# Substitutions in a nanobody against a putative transcriptional regulator

The target was a putative transcriptional regulator protein from the Rhizobium/Agrobacterium group.

Target sequence: MKPIFVQLRCKPGKTYEVADAIYKTELVSELYSTSGDWDLLLKIYIKEGDEVGRFVNEKIAAIPGIERSLTTLTFTAF

Starting nanobody, numbered sequentially along the chain: DVQLVESGGGLVQPGGSLRLSCAASGRTVSEYSMGWFRQAPGKAREFVVAISPFGSTKDAVSLEGRFTISRDNAKNTVYLQINSLRPEDTAVYYCASPASRNSLGGRKESEYDYWGQGTLVTVSS

Computed backbone of the complex, before any changes:
């Protein structure tokens, strides 16, 4: 399995609620609070063959309190 | 060195309550996911309950909410409160934590890197 990374921008005041929901999904391996244009960074392991865009849209981006998401795919660890 | 030391185990009567402690050194318990597992005689180690660095918790559904995790940051200690004890709760209870502070420890023991030596809870029949 290879990781993907998802950055989230949360609605004002909603970052803790989103982080709590992420923890409770049990789908996310690591969670970071970040500064700048994004509020949270998620590390997620996706099974080979699973459709990444559908997974993120249905399981992560659907969480109430998220304004935007950006998914970064990974290929080879260097 | 990271060390986790469980204490508070012992013999208890069915229906009773018990609070286990996990004293940590070499890391701050509020900065890491922490979990409790247990191993009954002759069985695989199983997940009980976990807490994230930001205070969210998850528990094994089969335990019917009888097990609660909490932290005392001033004492750098994690607790497991066990209520309505049953004979099947007899087990060695282990405290565990992932190596990285941003790893969200889940239900799988493979997600945890540091383990205590365990404390025995015996529930009389």
């Amino acid at each position: 399995m290879k990781p993907i990374f998802v950055q989230l921008r949360c609605k004002p005041g909603k970052t803790y609620e989103v982080a709590d929901a992420i923890y409770k999904t049990e789908l996310v391996s690591e969670l970071y609070s970040t500064s700048g244009d994004w509020d949270l960074l998620l590390k997620i392991y996706i099974k080979e063959g699973d459709e990444v865009g559908r997974f993120v849209n249905e399981k992560i981006a659907a969480i109430p309190g998220i304004e935007r998401s950006l998914t970064t795919l990974t290929f080879t660890a260097f | 060195d990271v060390q986790l030391v469980e204490s508070g185990g012992g013999l208890v009567q069915p229906g009773g309550s018990l609070r286990l402690s996990c004293a940590a050194s070499g890391r701050t318990v509020s900065e890491y996911s922490m979990g409790w597992f247990r191993q009954a005689p002759g069985k695989a180690r199983e997940f009980v309950v976990a807490i994230s660095p930001f205070g969210s918790t998850k528990d094994a559904v089969s335990l019917e909410g009888r097990f609660t995790i909490s932290r005392d940051n001033a004492k750098n200690t994690v607790y497991l409160q066990i209520n309505s004890l049953r004979p099947e709760d007899t087990a060695v209870y282990y405290c565990a934590s992932p190596a990285s502070r941003n790893s969200l420890g889940g239900r799988k023991e493979s997600e945890y890197d540091y383990w205590g030596q365990g404390t025995l809870v015996t529930v009389s029949s």

Binding was never measured, and all structures and outcomes described here are computed predictions.

## Ser56Gln

When Ser56Gln was introduced into the starting nanobody, the predicted complex was far weaker. Ser56, in the binder's CDR2 loop, had hydrogen-bonded to target Asp20 and rested against target Tyr23, both on a helix. With glutamine, the nanobody could not be placed reliably, perhaps because the longer side chain overshot a partner within serine's reach.

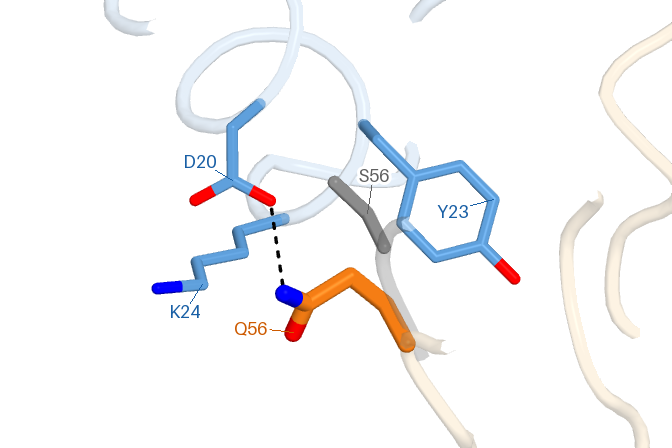
Ser56Gln near target Asp20, Tyr23 and Lys24, with the old side chain in gray, the new one in orange and target residues in blue. These views use one predicted model apiece and draw its polar contacts as dashes; the description keeps to bonds found in a majority of the models.

## Ser56Pro

The predicted consequence of Ser56Pro was a large loss in complex formation relative to the start. No dependable binding mode emerged. Like glutamine, proline lacks the hydroxyl that serine could offer target Asp20, and its ring may also have distorted the loop.

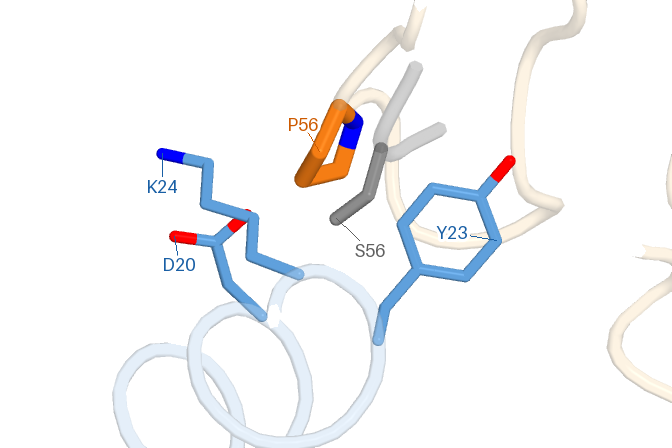
Ser56Pro beside target Asp20, Tyr23 and Lys24.

## Ser52Pro

With the starting nanobody still the baseline, Ser52Pro lowered predicted affinity. Ser52 of CDR2 had lain against target Tyr23, whereas the new design's position on the target was uncertain. Proline restricts the backbone and removes its amide hydrogen, either of which could have unsettled CDR2.

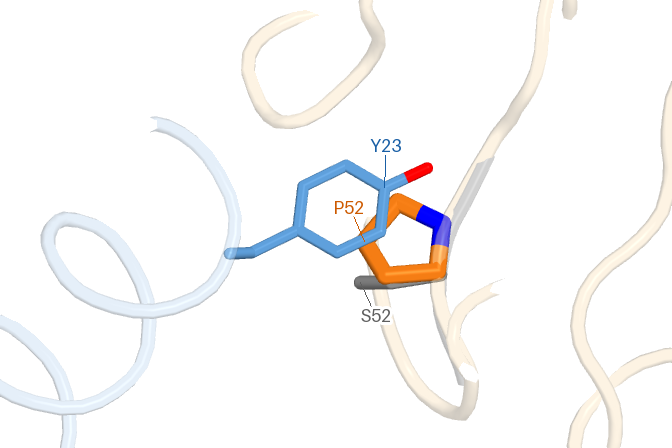
Ser52Pro superimposed on the earlier pose, with target Tyr23.

## Ser52Ala

Predicted affinity improved over the start with Ser52Ala, and this design became the current lead. Alanine lay against target Tyr23 just as serine had. The hydroxyl therefore seemed dispensable, and a small nonpolar group may have better suited the aromatic ring.

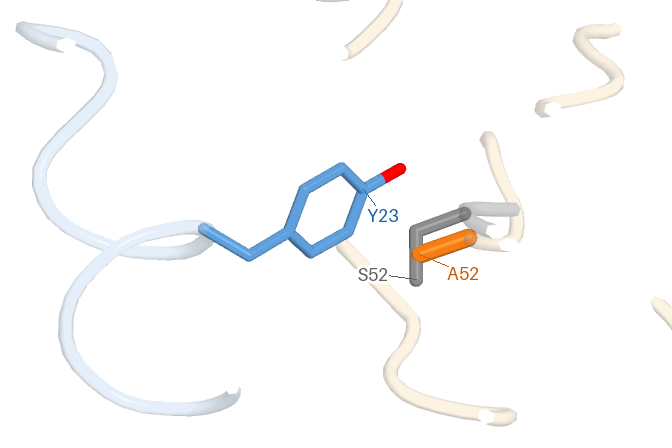
Ser52Ala next to target Tyr23.

## Phe54Leu

Examined computationally, Phe54Leu appeared to weaken binding relative to the current lead. Phe54 of CDR2 had spanned target Tyr16, Ala19, Tyr23 and Leu31, but leucine only grazed Ala19. Hydrophobicity alone was apparently insufficient, and the broad ring was probably needed to reach both helix and strand.

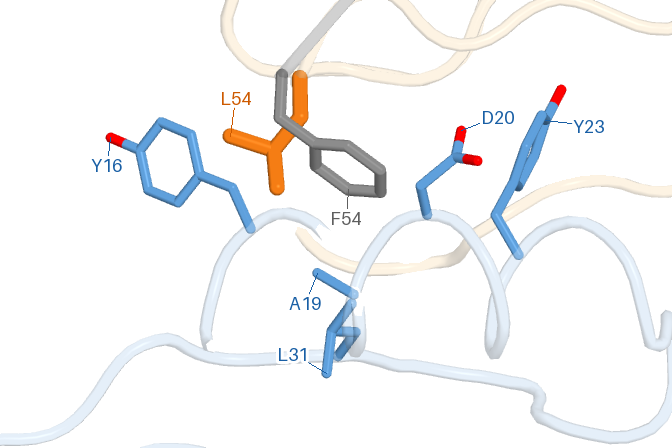
Phe54Leu among target Tyr16, Ala19, Asp20, Tyr23 and Leu31.

## Gly105Ala

The binder bearing Gly105Ala was predicted to engage the target more tightly than the current lead. Gly105, in CDR3, had made only marginal contact with target Tyr23, whereas the alanine backbone hydrogen-bonded to it. Binder Lys58 also gained a salt bridge to target Glu26. The methyl group may have steadied the backbone in a favorable conformation, and the substitution was carried forward with Ser52Ala.

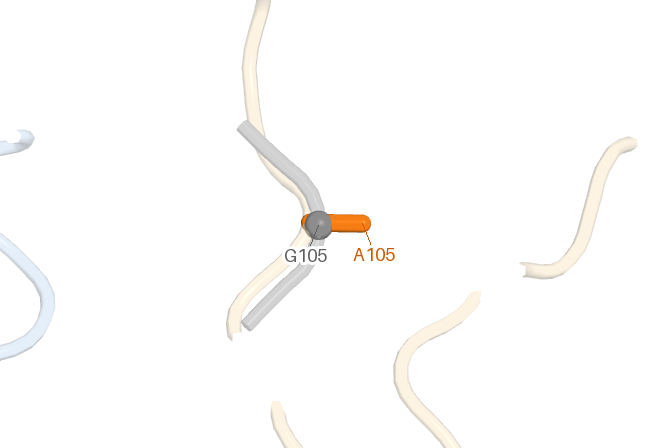
Gly105Ala, with no target residue close enough to be drawn.

## Ala52Gly + Ser103Thr

When Ala52Gly + Ser103Thr was introduced, the modelled complex was tighter than that of the current lead. Gly52 largely gave up the contact with target Tyr23, and neighboring binder Pro53 settled against that ring. In CDR3, Thr103 skimmed target Ser29 and Glu30 much as serine had.

Elsewhere in the binder, Phe54 shifted its packing from target Tyr23 to Asp20, Ser56 shifted its own from target Asp20 to Lys24, and Lys58 lost its salt bridge to target Glu26. This suggested that CDR2 had reseated on the helix, although neither substitution could be credited alone. Both joined Gly105Ala in the current lead.

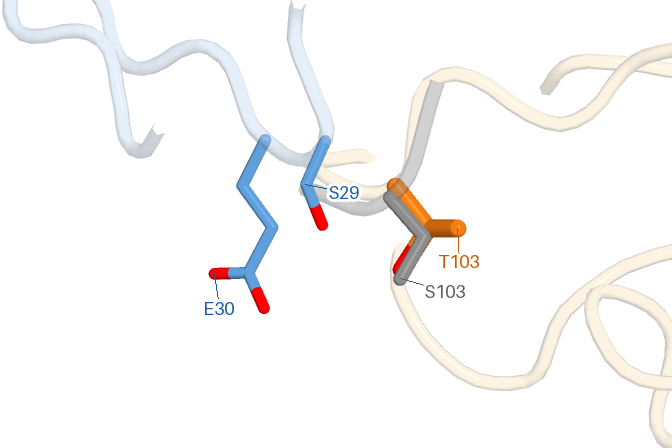
Ser103Thr beside target Ser29 and Glu30.

## Gly55Lys + Gly106Asn

For Gly55Lys + Gly106Asn, the computed result was a large loss in complex formation against the current lead. The glycines, in CDR2 and CDR3, had lightly touched target Asp20 and Tyr23, respectively. Lys55 found no lasting partner, and Asn106 only brushed target Ser29. Binder Lys58 lost its hydrogen bond to the target Tyr23 backbone, and binder Arg107 no longer rested on target Glu26. Added bulk may have displaced the loops, but the two effects could not be separated.

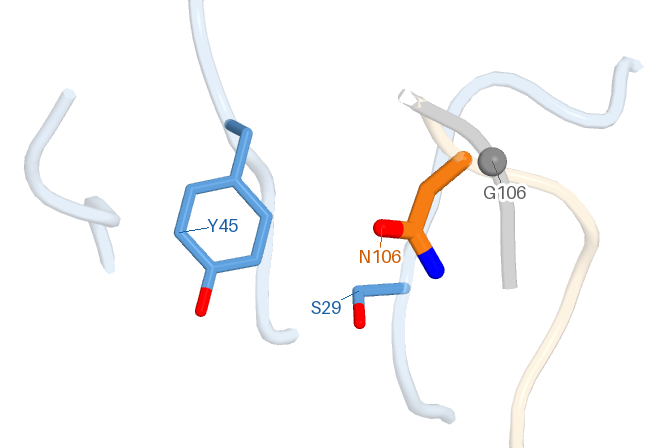
Gly106Asn with target Ser29 and Tyr45, the earlier binder superimposed on the new pose.

## Gly106Ile

Taking the current lead as the baseline, Gly106Ile sharply lowered predicted affinity. Gly106 had scarcely contacted target Tyr23, yet its replacement left no trustworthy docking arrangement. Glycine's value probably lay in its small size or backbone freedom, both of which the β-branched isoleucine lacks.

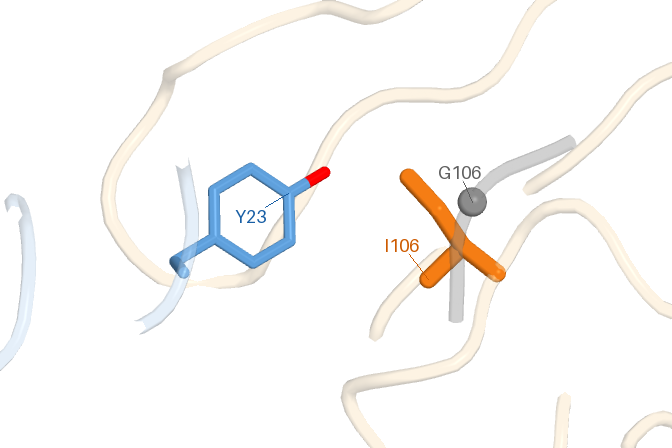
Gly106Ile near target Tyr23.

## Phe54Glu + Leu104Ile

Expected affinity was greatly diminished versus the current lead with Phe54Glu + Leu104Ile. Binder Phe54 had covered target Ala19, Asp20 and Leu31. Leu104 of CDR3 had nestled among target Tyr23, Val28 and Leu31, its backbone hydrogen-bonded to that of target Ser29. The new design could not be positioned with confidence. Glutamate would bring negative charge to a largely nonpolar patch beside target Asp20, while isoleucine would branch closer to the paired backbones. Either could have been responsible.

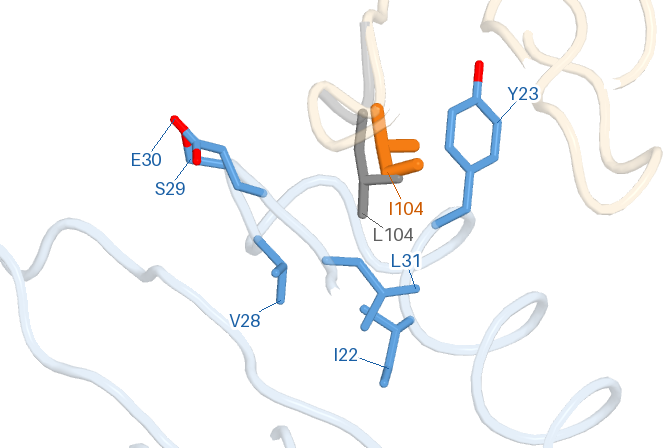
Leu104Ile superimposed on the earlier pose, with target Ile22, Tyr23, Val28, Ser29, Glu30 and Leu31.

## Arg107Asn

Assessed in silico, Arg107Asn looked like a step down in binding from the current lead. Arg107 of CDR3 had lain against target Glu26 and formed a salt bridge with it. Asparagine kept no consistent target contact, presumably because it had neither the reach nor the charge.

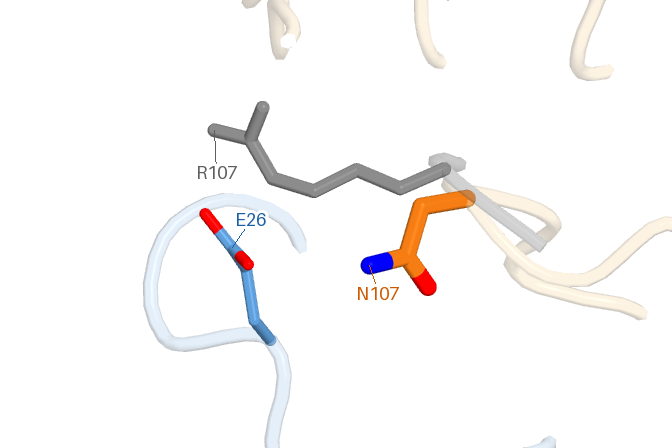
Arg107Asn with target Glu26.

## Leu104Glu

The binder carrying Leu104Glu was predicted to hold the target far less tightly than the current lead. Leucine's fit against target Tyr23, Val28 and Leu31 gave way to an unresolved binding mode. Burying a carboxylate among these side chains would probably cost its hydration without supplying a compensating charge.

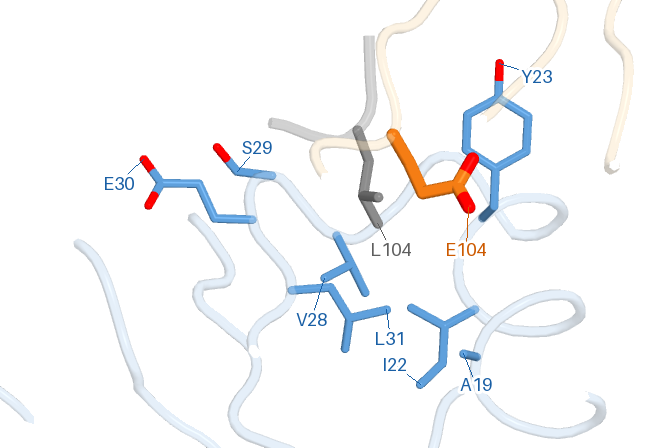
Leu104Glu superimposed on the earlier pose, with target residues including Tyr23, Val28, Ser29 and Leu31.

## Ala50Thr + Lys58Phe

When Ala50Thr + Lys58Phe was introduced into CDR2 of the current lead, the predicted complex became much weaker. Ala50 had only grazed target Tyr23, whereas Lys58 had hydrogen-bonded to that residue's backbone and lain along target Tyr23 and Glu26. No reliable placement was found for the new design. Phenylalanine's side chain cannot donate that hydrogen bond, though crowding by threonine may also have contributed.

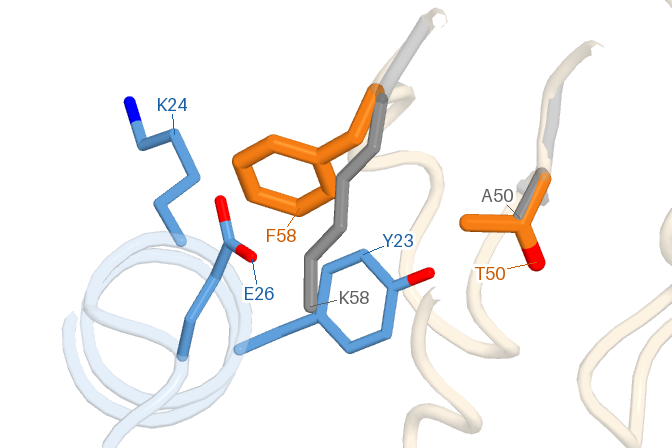
Ala50Thr + Lys58Phe superimposed on the earlier pose, with target Tyr23, Lys24 and Glu26.

## Lys58Asn

The modelled effect of Lys58Asn was a large loss in complex formation relative to the current lead, and the bound geometry was uncertain. Asparagine can donate hydrogen bonds, but it probably fell short of the target Tyr23 backbone, and it offered no positive charge near target Glu26.

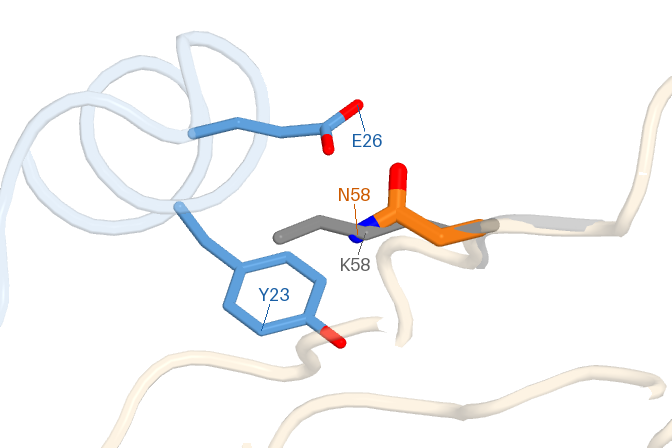
Lys58Asn superimposed on the earlier pose, with target Tyr23 and Glu26.

## Ala105Thr

Against the baseline of the current lead, Ala105Thr greatly reduced predicted affinity. The binder's backbone hydrogen bond to target Tyr23 dwindled to a glancing contact, and binder Arg107 lost its packing against target Glu26. Since alanine had outperformed glycine, this position seemed to accommodate a methyl group but not a larger, branched side chain.

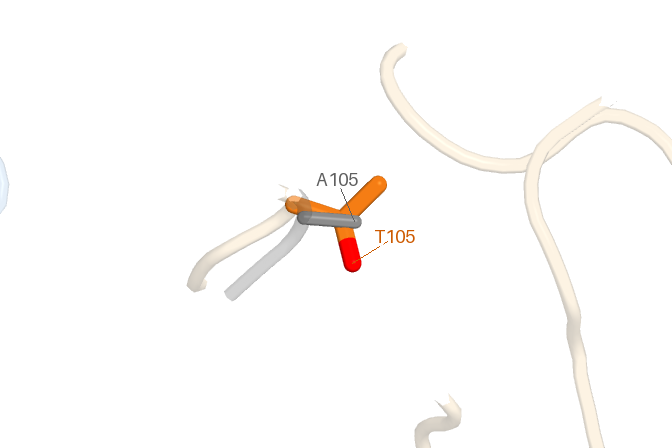
Ala105Thr, with no target residue near enough to appear.

## Gly106Phe

Predicted affinity was diminished versus the current lead with Gly106Phe. Unlike glycine, the ring pressed against target Tyr23 and Glu26, but its neighbors rearranged. Binder Lys58 lost its packing and hydrogen bond with target Tyr23, bonding instead to the target Lys24 backbone and forming a salt bridge with Glu26. Binder Arg107 no longer lay against that glutamate. The new contacts apparently did not repay those they displaced.

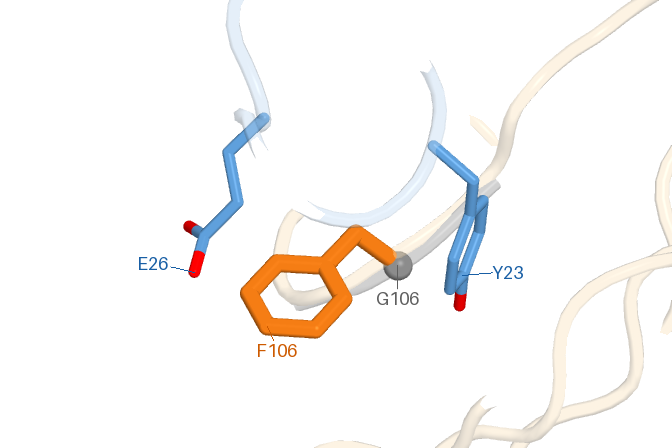
Gly106Phe beside target Tyr23 and Glu26.

## Ser52Gly + Ser103Thr + Gly105Ala

The best design overall differed from the start by Ser52Gly + Ser103Thr + Gly105Ala. It was predicted to bind far better than the starting nanobody, and its interface was modelled with confidence.

Final sequence: DVQLVESGGGLVQPGGSLRLSCAASGRTVSEYSMGWFRQAPGKAREFVVAIGPFGSTKDAVSLEGRFTISRDNAKNTVYLQINSLRPEDTAVYYCASPASRNTLAGRKESEYDYWGQGTLVTVSS

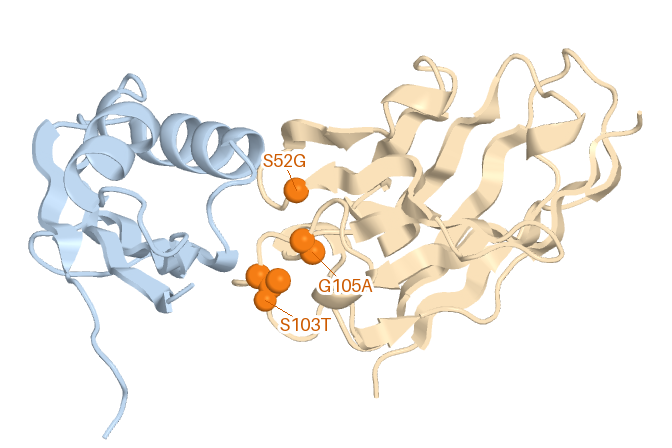
The whole final complex, with the target in pale blue, the binder in pale orange and side chains that differ from the start as orange spheres.

The predictions favored a binder that surrounded target Tyr23 with both loops: Pro53, Lys58 and Leu104 packed against it, and the Ala105 backbone hydrogen-bonded to it. The nonpolar surface around target Leu31 was best served by an aromatic ring at binder position 54 and leucine at 104. Along the target strand, binder Asn102 and Leu104 paired through their backbones with Leu31 and Ser29, respectively. The acidic target residues were best matched by a short hydroxyl side chain at binder position 56, for Asp20, and by long, positive ones at 58 and 107, for Glu26.

Around these anchors, the predictions favored small binder residues: alanine at 105, glycine at 106, and either alanine at 52 or, better, glycine there together with Thr103. They disfavored proline at 52 or 56, negative charge at 104, shorter neutral side chains at 58 or 107, and added bulk at 105 or 106, even where that bulk made new contacts.